A glutamate on a helix, approached from the nanobody's CDR1, CDR2 and framework in the starting model, was the most distinctive residue of this site. The target was a DUF3861 domain-containing protein from Pseudomonadota, possibly a single domain of it, and the binder was a nanobody (VHH). Every structure and every reported effect came from computation, and none was measured.

Target: MKPYTIEVQRLKSIRHDHHGLIEVSLDALVSARQAARDDSEAGVPSSCLSIPVEHARTLVLLLKQQLNELDKLNPRSRRSGRA

Starting binder: DVQLVESGGGLVQAGGSLRLSCAASGFTFSNYPMYWGRQAPGKGREWVSGIEAGGNYPAYASSVKGRFTISRDNAKNTLYLQMNNLKPEDTALYYCVKVEPVPEDGGYKIKIYEYWGQGTQVTVSS

Residues were numbered sequentially along each chain, without antibody numbering. The glutamate, target E54, lay on a helix that also presented H55, R57, T58, L62 and Q65. The rest of the site was mainly a target strand running from Q9 to D17, along which the binder's CDR3 paired through backbone hydrogen bonds. All swaps were in the binder. Each mutant was made from, and compared with, the best design up to that point, called the baseline.

Binding was evaluated for Y35→H, which was predicted to weaken it. Y35, in CDR1, had packed against target H55, whereas the mutant could not be placed on the target with confidence. The smaller, more polar histidine may have covered that part of the helix less well. Tyrosine was retained.

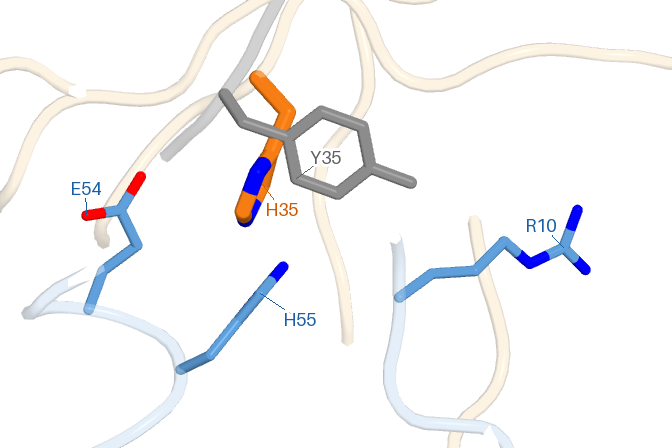
Y35→H near target R10, E54 and H55, with the old side chain in gray, the new one in orange and target residues in blue. Each close-up shows one of several predicted models, with close polar atoms joined by dashes; the description keeps to bonds found in a majority of the models.

With K109→I, the binder was expected to bind about as tightly as the baseline. The CDR3 lysine had rested against target R15, and isoleucine kept that contact while also touching target S13. Neither the positive charge nor the extra packing appeared to matter much here, and the swap was not adopted.

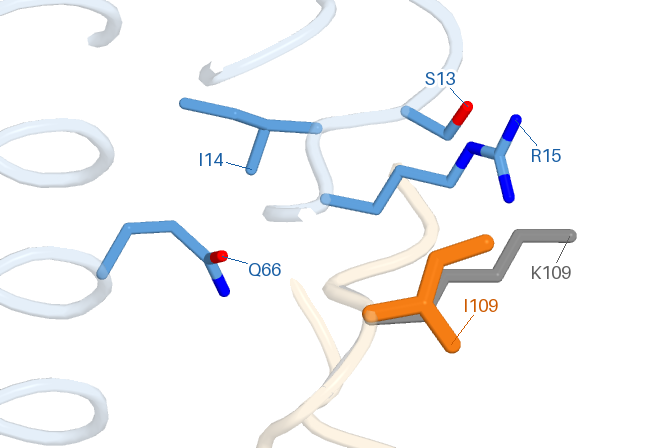
K109→I with target S13, I14, R15 and Q66.

With K109→M and I110→E in place, predicted engagement of the target was far poorer, and no reliable pose emerged. Binder I110 had paired with the backbone of target I14 and packed against target I14, L62 and Q65. Since position 109 had tolerated another nonpolar residue, a charge in this largely hydrophobic spot was the likelier cause, although the swaps were not separated. Both were discarded.

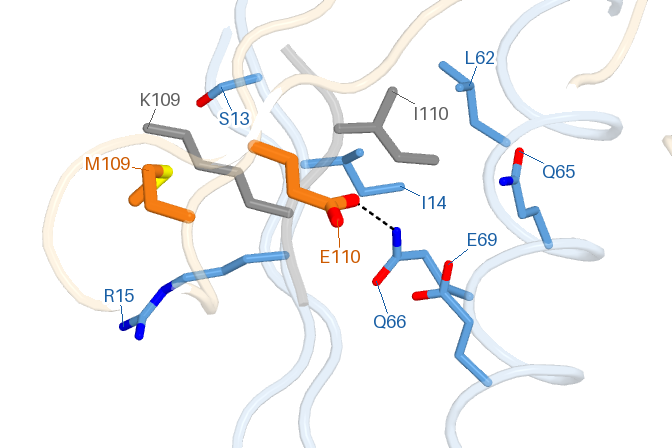
K109→M and I110→E among target I14, R15, L62 and Q65.

Binding was evaluated for I112→W, which sharply reduced it in the prediction. I112, in CDR3, had hydrogen-bonded to the backbone of target K12 and packed against target L11, K12 and L62. The mutant had no dependable pose, suggesting that an indole ring was too large for the space between strand and helix. Isoleucine stayed.

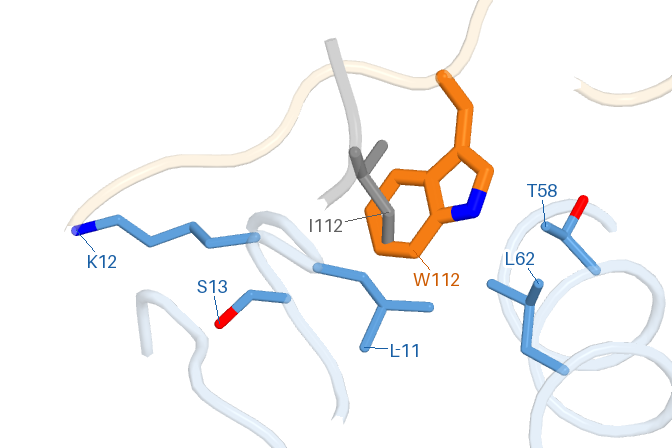
I112→W with target L11, K12, T58 and L62.

With Y108→I and E114→V, the binder was expected to bind much less tightly, and its position on the target became uncertain. Both residues lay in CDR3, where Y108 had packed on target H16 and paired with its backbone, and E114 had formed a salt bridge with target R10. Valine could not supply that bridge, but the loss could not be assigned to either swap alone. Neither was kept.

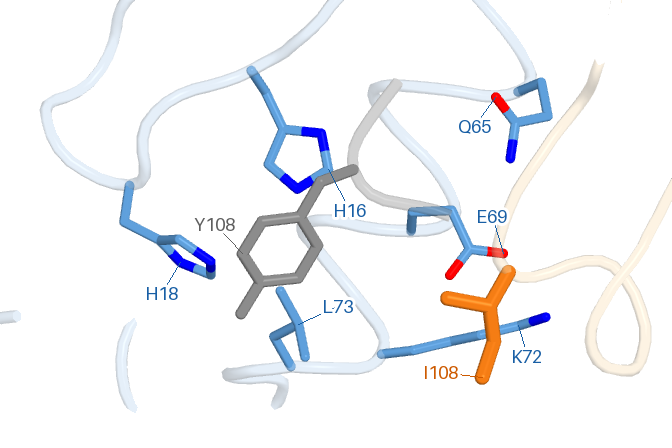
Y108→I, laid onto the earlier design's pose, near target H16, H18, Q65 and E69.

With Y108→Q and I110→V in place, the target was predicted to be engaged better than by the baseline. Q108 preserved the packing and backbone pairing with target H16, added a side-chain hydrogen bond to that residue's backbone, and bonded through its own backbone to target Q66. V110 kept the pairing with target I14 and the packing on I14 and L62, but lost Q65. Binder K109 now lay close to the like charge of target R15. The added hydrogen bonds may have outweighed these costs, though neither swap was tested alone. This mutant became the baseline.

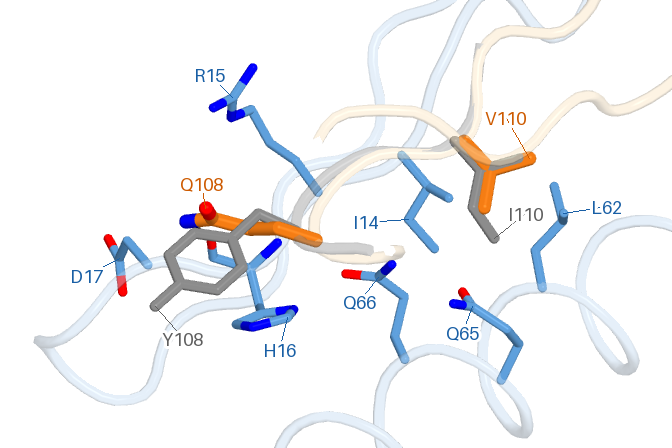
Y108→Q and I110→V with target I14, H16, L62, Q65 and Q66.

Binding was evaluated for I112→V, which was predicted neither to help nor to hurt. Valine gave up a contact with target S13 but kept the packing on target L11, K12 and L62 and the backbone bond to K12. Elsewhere, binder V110 reached target Q65, and the close approach of binder K109 to the charge of target R15 disappeared. A slightly smaller branched side chain seemed sufficient, and the baseline was unchanged.

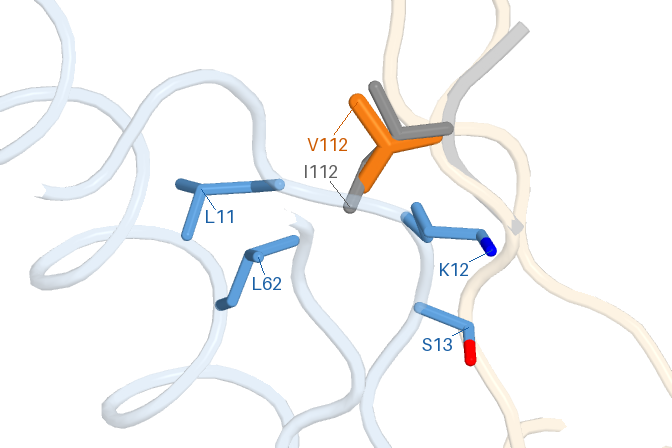
I112→V with target L11, K12, S13 and L62.

With E52→D, the binder was expected to bind far less tightly. E52, in CDR2, had packed on target E54 and formed a salt bridge with target R57, whereas aspartate only grazed them. A new hydrogen bond from binder Q108 to target H18 did not compensate. Because the charge was conserved, the loss probably reflected reach, aspartate being one methylene shorter. Glutamate was retained.

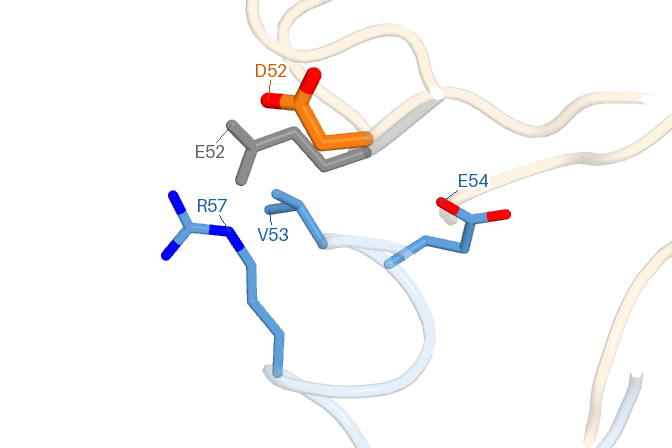
E52→D with target V53, E54 and R57.

With I51→G and Y57→A in place, modelled engagement fell far below that of the baseline, with no trustworthy pose. In CDR2, I51 had only brushed target E54, while Y57 had packed on target V53. Removing the ring may have uncovered that valine, and glycine may have loosened the binder's own fold, but the two effects could not be distinguished. The pair was dropped.

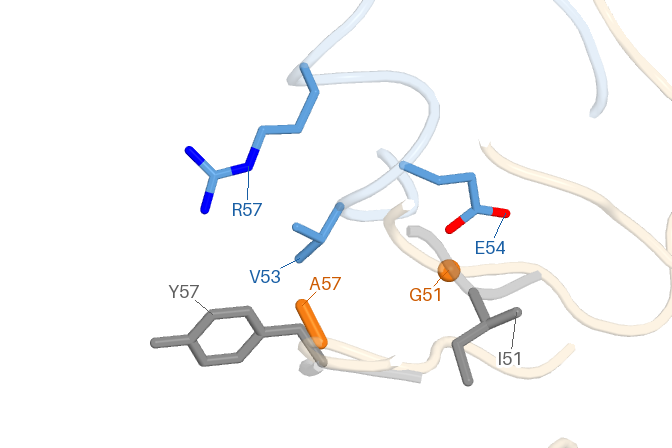
I51→G and Y57→A, laid onto the earlier design's pose, near target V53, E54 and R57.

Binding was evaluated for A59→Y, which greatly weakened it in the model. The methyl group of A59, in CDR2, had sat against target P52, just before the helix. The mutant could not be docked convincingly, perhaps because this close approach left no room for a ring. Alanine was kept.

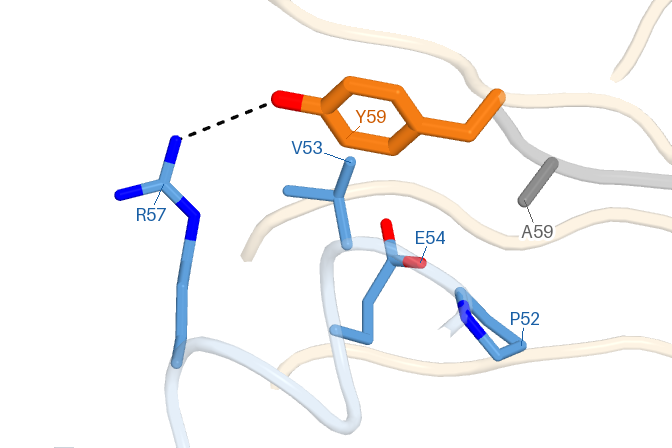
A59→Y with target P52, V53, E54 and R57.

With G50→R and A59→L, the binder was expected to bind much more weakly, and no clear pose was found. G50, in CDR2, had made only slight contact with target E54, and A59 had packed on target P52. Arginine might in principle have paired with the glutamate, but both swaps added bulk where the chains probably lay too close to accept it. Their separate effects were unknown, and neither was carried forward.

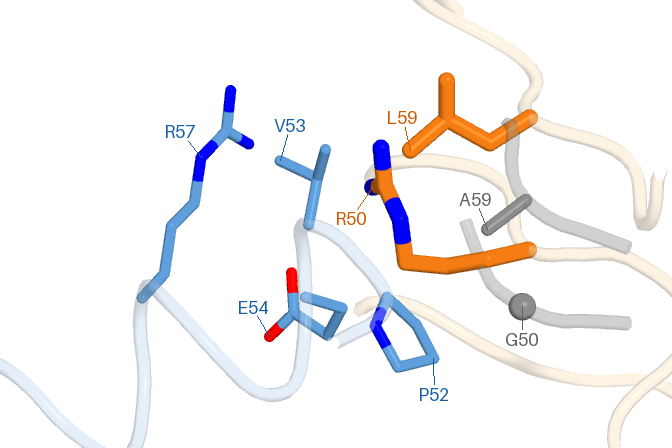
G50→R and A59→L with target P52, V53, E54 and R57.

With G50→M in place, the target was predicted to be engaged far worse than by the baseline. Methionine packed on target E54 and H55, more than glycine had done. However, binder Y35 lost its packing on H55, binder W47 its hydrogen bond to E54, and binder E52 its packing on E54. The new side chain apparently gained contact by displacing its neighbors, so glycine remained.

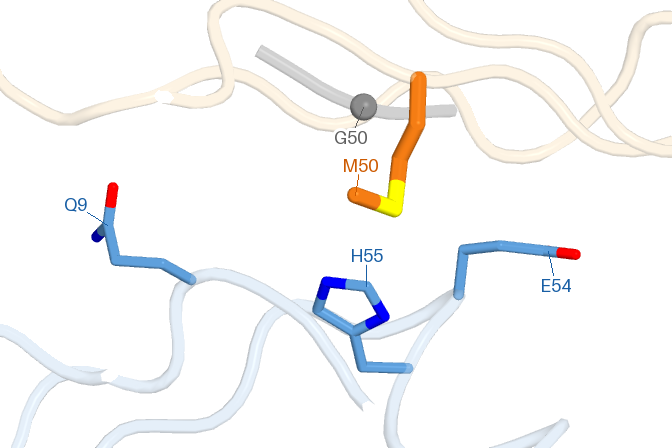
G50→M with target Q9, E54 and H55.

Binding was evaluated for K111→W and E114→W, which together were predicted to impair it severely. In CDR3, K111 had scarcely touched target K12 and S13, while E114 had bridged to target R10. The mutant's placement was unresolved. This result, like that of the earlier mutant lacking E114, was consistent with a role for the salt bridge, but each included another swap, and the bulk of the tryptophans could also have been responsible. Both swaps were rejected.

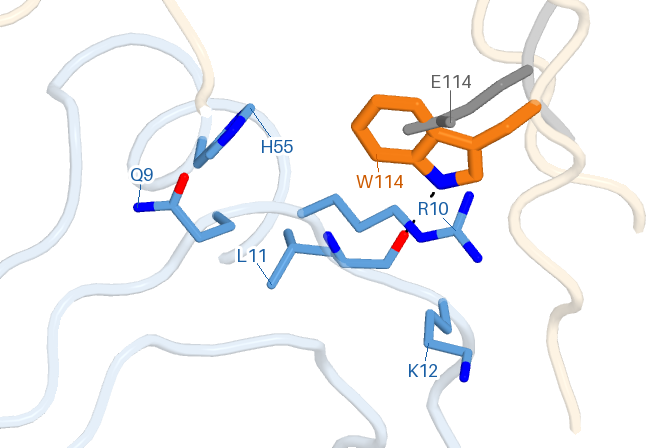
E114→W with target Q9, R10, L11, K12 and H55.

With K109→Q and V110→I, the binder was expected to bind less tightly. Glutamine still packed on target R15, now without the like charge, and isoleucine added target Q65 to the contacts with I14 and L62. These changes looked favorable and did not explain the decline. The backbone bond from binder Q108 to target Q66 was lost, which may have contributed. The baseline stood.

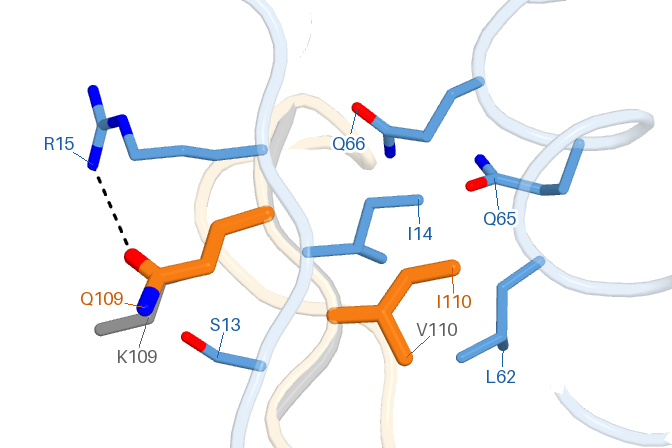
K109→Q and V110→I with target I14, R15, L62, Q65 and Q66.

With V99→Q in place, predicted engagement of the target improved. V99, in CDR3, had made no consistent contact, and glutamine only lightly touched target R10, L11 and H55. The clearer gains lay farther along the loop, where binder D105 formed a salt bridge with target R15 and binder V110 packed on target Q65. The benefit may therefore have been indirect, through the seating of CDR3. This mutant became the baseline.

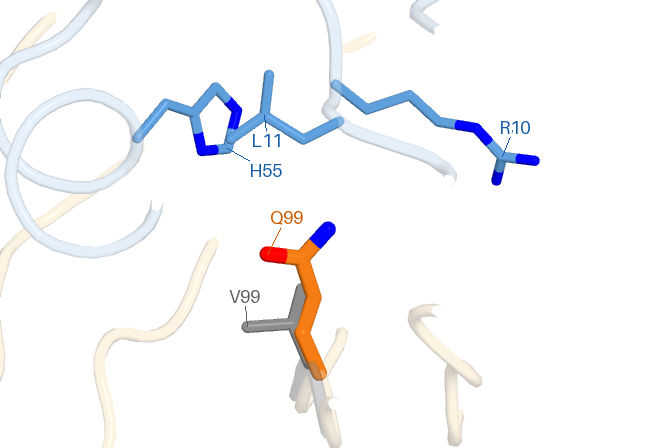
V99→Q with target R10, L11 and H55.

Binding was evaluated for G50→M and G107→T, which lowered it greatly in the prediction and left the pose undetermined. G50 had lain lightly against target E54, and the backbone of G107, in CDR3, had hydrogen-bonded to target Q65. G50→M alone had already been strongly unfavorable, so little could be inferred about threonine at 107. Both glycines were kept.

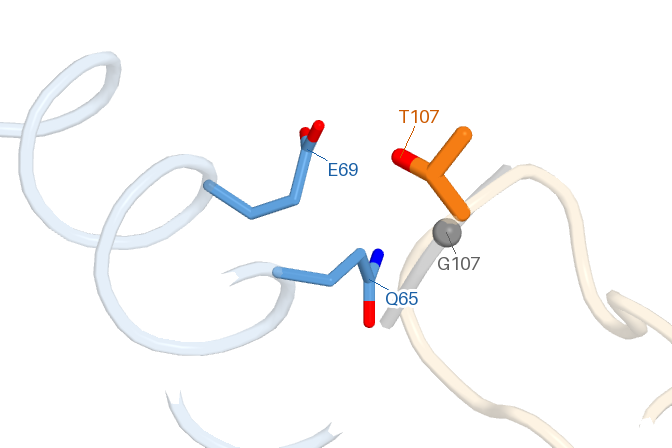
G107→T with target Q65 and E69.

With K109→E and I112→V, the binder was expected to bind more tightly. E109 kept the packing on target R15 and replaced the like-charge pairing with a salt bridge. V112 retained the contacts with target L11 and K12 and reached target L62, which I112 had not done in this baseline. Binder Q99 now packed on and hydrogen-bonded to target T58, and binder P101 packed on L62. Because I112→V had been neutral in an earlier background, the charge reversal was the likelier source of the gain, though it was not isolated. Both swaps were adopted.

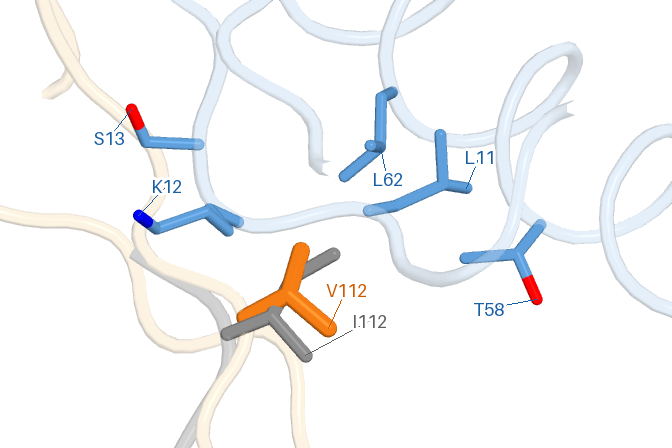
I112→V with target L11, K12, S13, T58 and L62.

That mutant was the best design overall, carrying V99→Q, Y108→Q, K109→E, I110→V and I112→V, all in CDR3. Its predicted binding was far better than that of the starting binder, although the modelled interface was only moderately confident and binder R45 lay near the like charge of target R10.

Final binder: DVQLVESGGGLVQAGGSLRLSCAASGFTFSNYPMYWGRQAPGKGREWVSGIEAGGNYPAYASSVKGRFTISRDNAKNTLYLQMNNLKPEDTALYYCVKQEPVPEDGGQEVKVYEYWGQGTQVTVSS

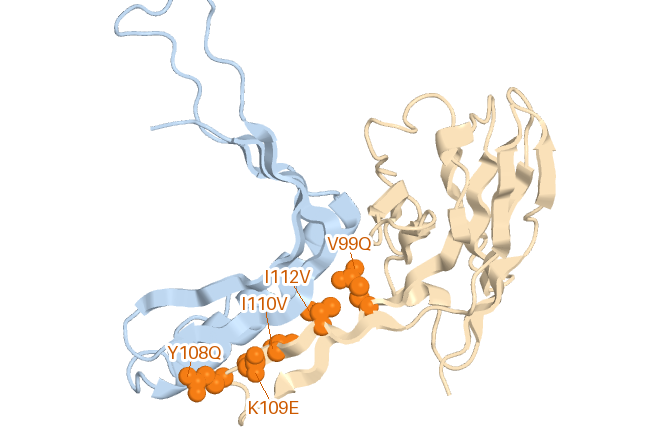
The final complex, with the target in pale blue, the binder in pale orange and the side chains that differ from the start as orange spheres.

Overall, the predictions favored a CDR3 paired with the target strand, with binder positions 108, 110 and 112 bonded to the backbone of target H16, I14 and K12. Compact aliphatic side chains suited 110 and 112, beside target L62, and the best design placed glutamines at 108 and at 99, the latter reaching target T58. Acidic residues faced the target's arginines: binder E52 met R57, D105 and E109 met R15, and E114 met R10. Of these, only the full length of E52 was supported by a single swap.

On the helix, the models favored keeping binder Y35 against target H55, G50 beside target E54 and A59 against target P52. Binder P33 and W47 stayed on target E54, and binder Y57 on target V53, though none was tested individually. The changes to avoid were added bulk at 50 or 59, tryptophan at 112, aspartate at 52, histidine at 35 and, less certainly, a negative charge at 110 or loss of the acid at 114.